Shaping a minibinder against a phospholipase D-like protein

The target was a phospholipase D-like domain-containing protein from Archangiaceae, and the sequence used may cover only one of its domains.

Target sequence: MNLTLLNTDETISKLVSLIKNARKQVLLVSPYVTLGREDRIGQAIRAALNNKVSVTLIFRLDDDFQALVRTYSEYLEELTARGLLIRVLPKLHAKLYWSESEVIISSLNLLSSSFLSSIEVGLWSQEPADVALVRKFIGQEIEPHLLSGEDIKKRAATNAGGDTHSTRSAKQTERSRAPVAMQGVCIRCATGIALNPEKPYCWNDFQKWAEYENADYEDRFCHGCGKEFPATMNKPLCRSCYRRVVG

The site combined helical residues, including F65, Q66, L68, V69, E77, T80 and A81, with a strand running from L85 to V88, loop residues such as Y72 and S148, and a helical stretch from G149 to A156. The binder was a 69-residue minibinder.

Starting design: MKEFLEKAVLIKLPSGIYVWYSEIIGILVLAESEEELARKLVRAIRARGEEVTLEEMREYVERKRKEMQ

Every mutation was made in the binder and compared with the running best. All structures and binding effects here, however plausible, were computed rather than measured.

Trial 1 made S15D, at a loop serine with no steady hold on the target. The mutation was predicted to be beneficial and entered the running best. D15 hydrogen-bonded to the target's Q66, and the backbone of binder L30 gained a hydrogen bond to the target's E77. The carboxylate probably offered the glutamine amide a better partner than the short serine could.

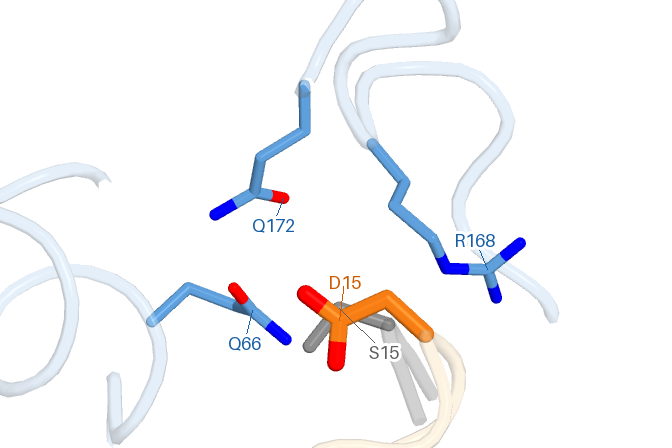
S15D near target Q66, R168 and Q172, with the old binder laid onto the new pose, the old side chain gray, the new one orange and target residues blue. Only one of the repeated predictions is pictured each time, with dashes for its possible hydrogen bonds; only those that persist from model to model count as bonds in the text.

Trial 2 tested V9F in the first strand, where valine rested against the target's G149 and K153. Predicted binding was far weaker, and the variant could not be placed reliably on the target. A ring may simply have been too large for a spot so close to the target helix.

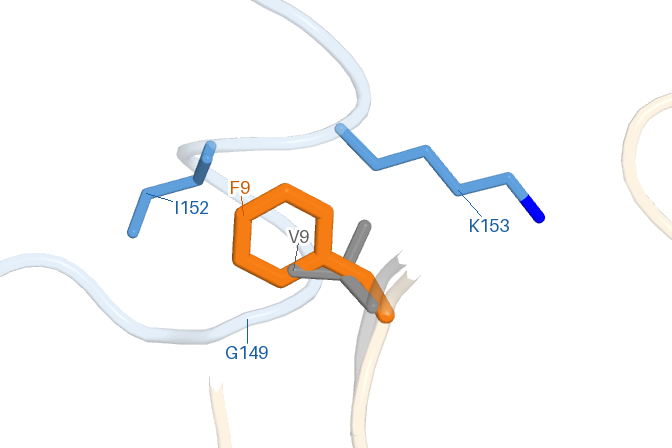
V9F beside target G149, I152 and K153, with the variant laid onto the earlier design's pose.

In trial 3, Y21W replaced a second-strand tyrosine that touched the target's I86 and I152 and hydrogen-bonded to R87 and the I86 backbone. The predicted effect was negative. Tryptophan lay against target I86, V88 and I152 but made neither hydrogen bond, and binder L28, L30 and A47 also lost contacts. Extra nonpolar surface apparently could not replace the tyrosine's polar bonds.

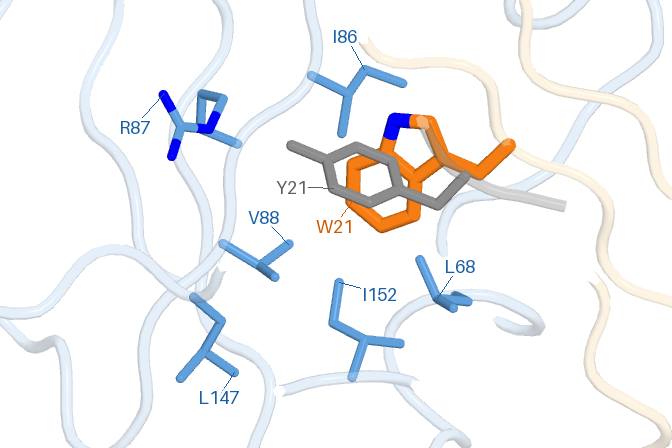
Y21W among target L68, I86, R87, V88, L147 and I152.

Trial 4 introduced L28I in the third strand. The leucine nestled against the target's L68, Y72 and I86, with a backbone hydrogen bond to Y72. The mutation was predicted to weaken binding. Isoleucine kept the Y72 and I86 interactions but lost L68, and the bond from binder L30 to target E77 disappeared. Branching nearer the backbone probably left it less able to fill this hydrophobic patch.

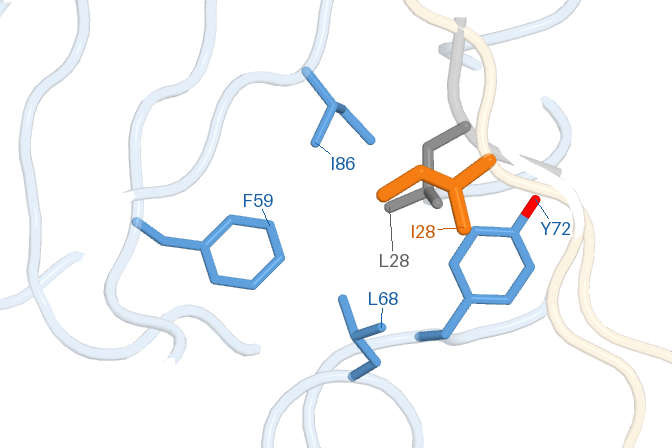
L28I with target F59, L68, Y72 and I86.

Trial 5 shortened a loop side chain with E23D. The glutamate touched the target's S148 and hydrogen-bonded to the G149 backbone. Predicted binding was far stronger, and D23 joined D15 in the running best. Aspartate kept the same interactions, while binder L13 gained contact with target Q66, binder L30 with target L68, and binder R48 a hydrogen bond to the target's L84 backbone. The shorter, less flexible acid may have let the binder settle more closely while still capping the start of the target helix.

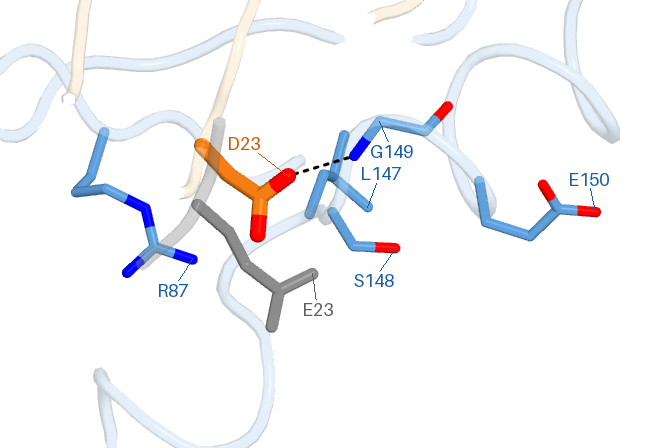
E23D near target R87, L147, S148, G149 and E150.

Trial 6 made A47W in the second helix, where alanine met the target's A81. This was predicted to be strongly deleterious. Tryptophan touched target A81 and R82 and hydrogen-bonded to their backbones, yet binder L30 lost its bond to target E77. The bulky ring perhaps disturbed the neighboring fit, so added contacts were no guarantee of improvement.

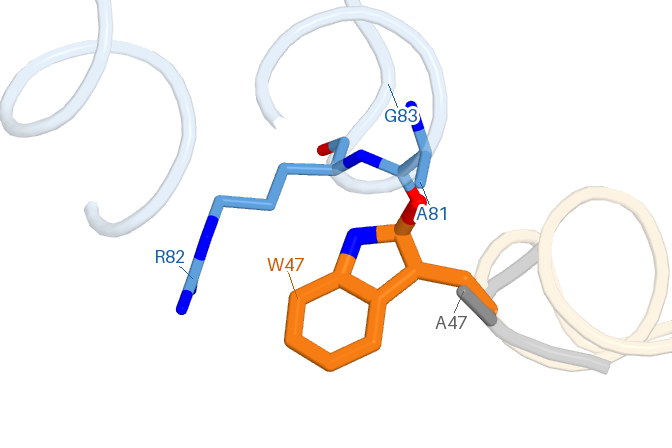
A47W beside target A81, R82 and G83.

Trial 7 changed the next residue with R48M. The arginine lay against the target's G83 and hydrogen-bonded to the backbones of T80 and L84. The predicted effect was strongly negative. Methionine found no lasting contact, the binder shifted, and its L30 bond to target E77 was lost. Arginine probably anchored this edge by donating hydrogen bonds to backbone carbonyls, which a methionine side chain cannot do.

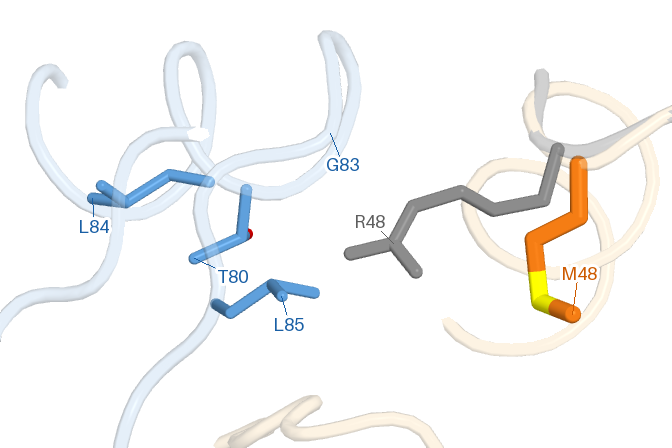
R48M with target T80, G83, L84 and L85.

In trial 8, Y21F removed just the hydroxyl from the tyrosine that engaged the target's I86, R87 and I152. It was predicted to weaken binding greatly. Phenylalanine touched target S148 and I152, but both hydrogen bonds and the I86 contact were gone, and other contacts rearranged around the target's A81. The comparison suggested that the hydroxyl held the ring in place as well as bonding to the target.

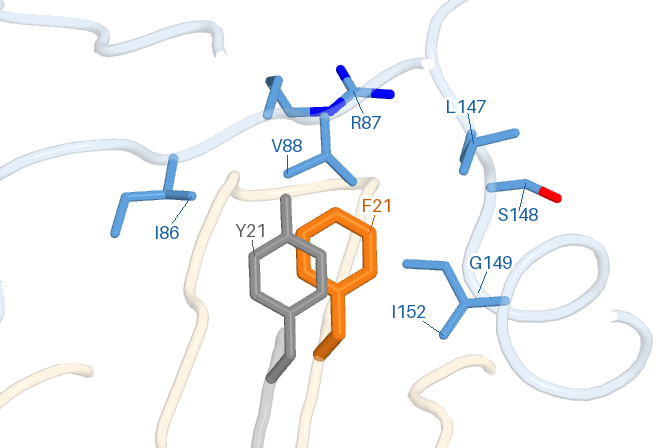
Y21F among target I86, R87, V88, S148 and I152.

Trial 9 tried L13V, at a first-strand leucine touching the target's F65 and Q66. Predicted binding was weaker. Valine retained F65 but lost Q66, most likely because it was too short to span both.

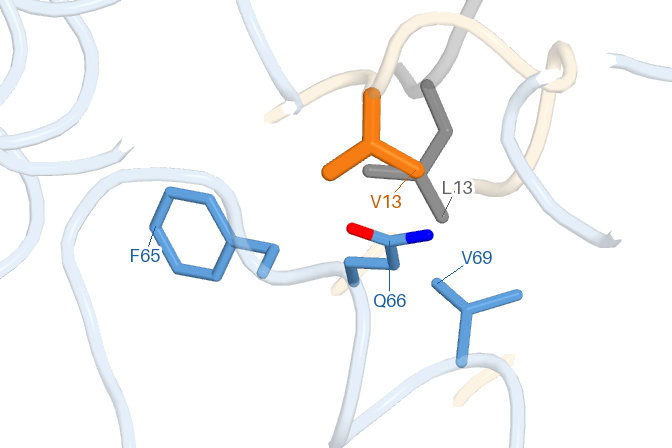
L13V facing target F65, Q66 and V69.

Trial 10 made Y21T, exchanging the tyrosine that contacted target I86, R87 and I152 for a small polar residue. The mutation was predicted to be highly deleterious, and no dependable binding arrangement emerged. Threonine has a hydroxyl but presumably lacked the reach to use it. Taken with tryptophan and phenylalanine, this suggested a need for both the ring and a hydroxyl at its tip.

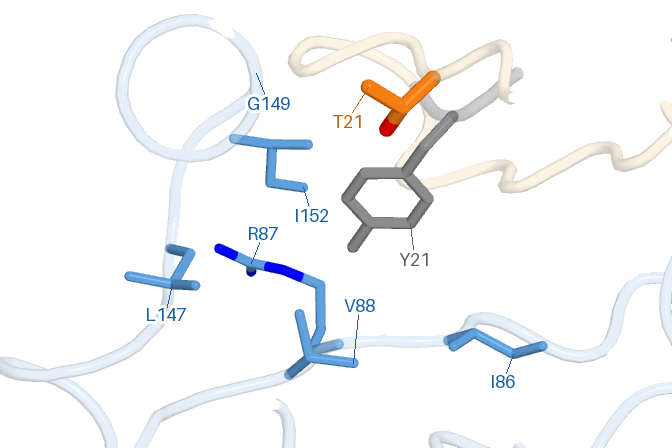
Y21T with target I86, R87, V88, L147, G149 and I152.

Trial 11 tested I25V, at a loop isoleucine that only grazed the target's L85. The predicted effect was negative. Valine grazed L85 too, but binder L13 lost target Q66 and binder L30 lost its bond to target E77. The local contacts did not explain this result.

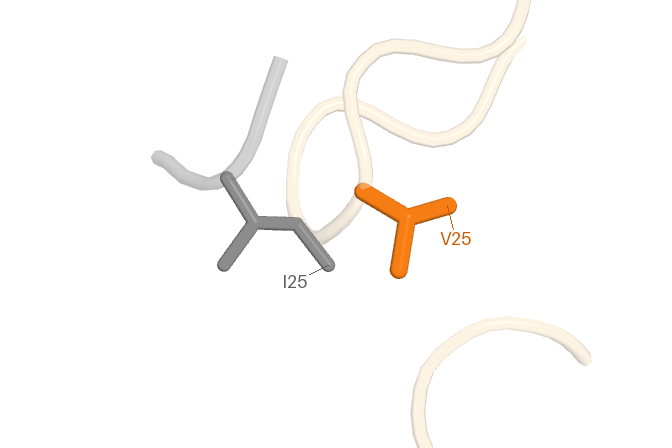
I25V, with no target residue close enough to be drawn.

In trial 12, D15Y replaced the aspartate that hydrogen-bonded to the target's Q66. This was predicted to weaken binding. Tyrosine made no steady contact, and binder L13 and I17 lost touch with target Q66 and V69. Hydrogen bonding to target Y72 passed from binder L28 to L30 and K40. Like the original serine, tyrosine lacked the Q66 bond, supporting the idea that this bond made aspartate useful.

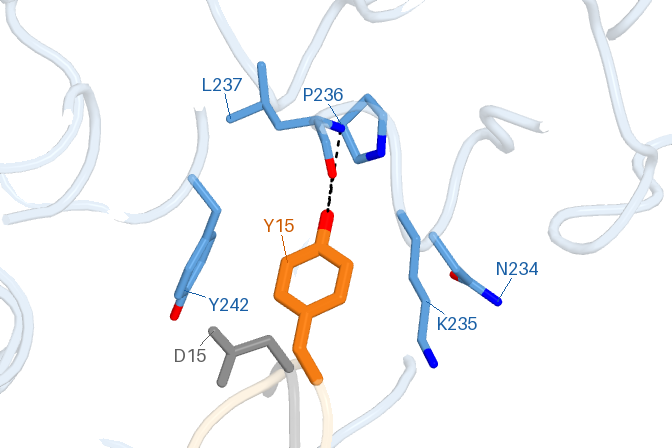
D15Y near target N234, K235, P236, L237 and Y242, with the old binder laid onto the new pose.

Trial 13 introduced P14M, where a loop proline brushed the target's Q66. The mutation was predicted to be deleterious. Methionine reached target T164, but binder L30 and R48 lost their hydrogen bonds to target E77 and L84, respectively. Proline's rigidity may have helped shape the loop between binder L13 and D15.

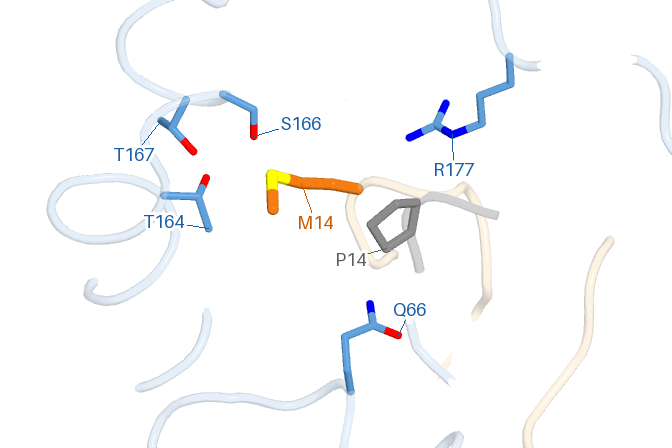
P14M near target Q66, T164, S166, T167 and R177.

Trial 14 made V29Q in the third strand, at a valine that only just reached the target's E77. It was predicted to be roughly neutral and was not kept. Glutamine skimmed target Y72, E77 and T80, while binder K40 lost its close packing with E77. Neither residue engaged the target firmly, which probably explained the tolerance.

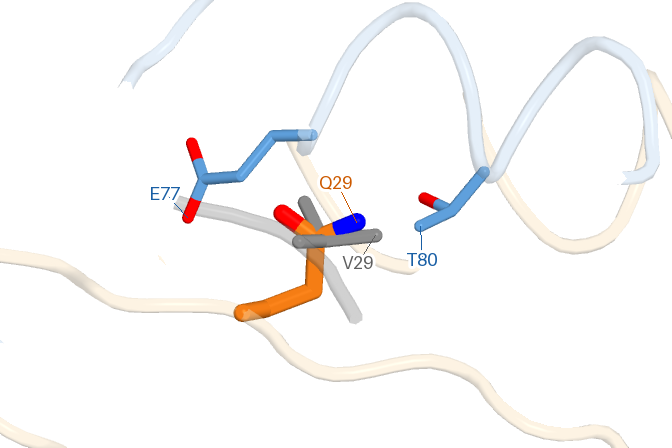
V29Q beside target E77 and T80.

Trial 15 tested L28Y, at the leucine seated against the target's L68, Y72 and I86. Predicted binding was about the same, and the running best stood. Tyrosine kept those partners, added target L76 and hydrogen-bonded to the L68 and Y72 backbones. However, the binder shifted, with its I27 gaining a contact and its L13, V19 and Y21 losing some. Gains and losses seemed to cancel, and unlike isoleucine, tyrosine still reached target L68.

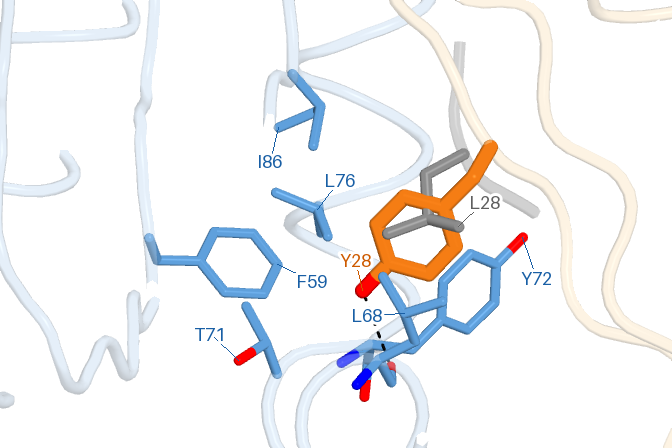
L28Y among target F59, L68, T71, Y72, L76 and I86.

Trial 16 made A44I in the second helix, where alanine was in only faint contact with the target's A81. The mutation was predicted to strengthen binding and was kept. Isoleucine sat firmly against A81, although binder R48 lost its bond to the target's L84 backbone. The larger nonpolar side chain probably filled a gap between the two helices.

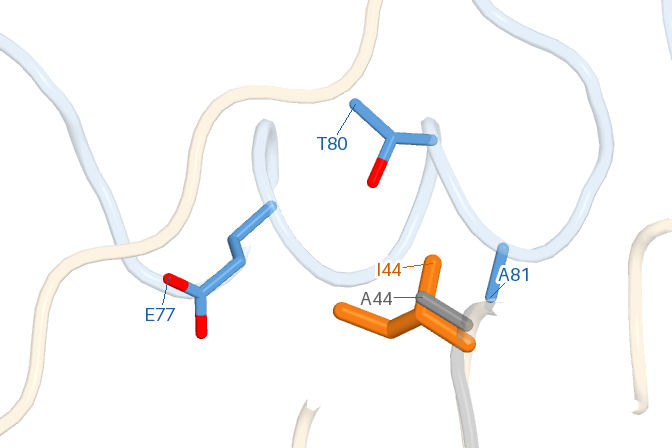
A44I facing target E77, T80 and A81.

The overall best design carried S15D, E23D and A44I. Its predicted binding was far stronger than that of the starting design, and its interface was modelled with confidence.

Final design: MKEFLEKAVLIKLPDGIYVWYSDIIGILVLAESEEELARKLVRIIRARGEEVTLEEMREYVERKRKEMQ

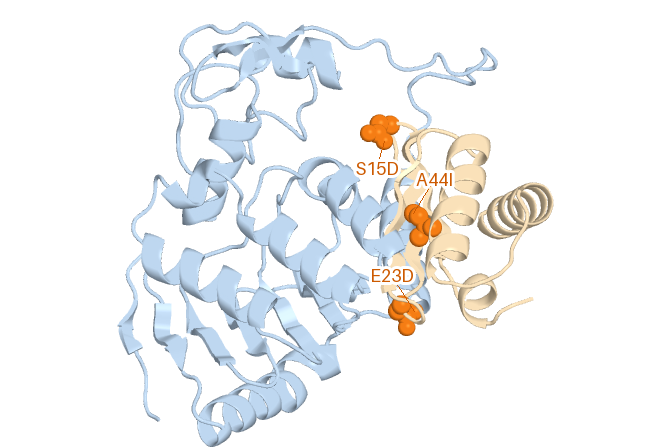
The whole final complex, with the target pale blue, the binder pale orange and the side chains that differ from the start shown as orange spheres.

Against this target, the predictions favored a hydrophobic sheet face held in place by well-positioned polar groups. Binder Y21 supplied a ring for target I86 and I152 and a hydroxyl for R87 and the I86 backbone, while binder R48 engaged the target backbone around T80. Aspartate was favored at binder position 23, by the target's G149 backbone, and at 15, by its Q66. The backbone pairing of binder G26 with target I86 and the salt bridge from binder K40 to target E77 were present in both the starting and final designs, though neither residue was mutated.

Among nonpolar binder positions, the predictions favored a compact valine at 9, leucine at 13 for target F65 and Q66, a residue at 28 that reached target L68 as well as Y72 and I86, and isoleucine at 44 for target A81. They argued against large rings at binder positions 9, 15 and 47, against giving up the hydrogen bonds of Y21 or R48, and against assuming that lightly touching loop residues such as P14 and I25 were free to change.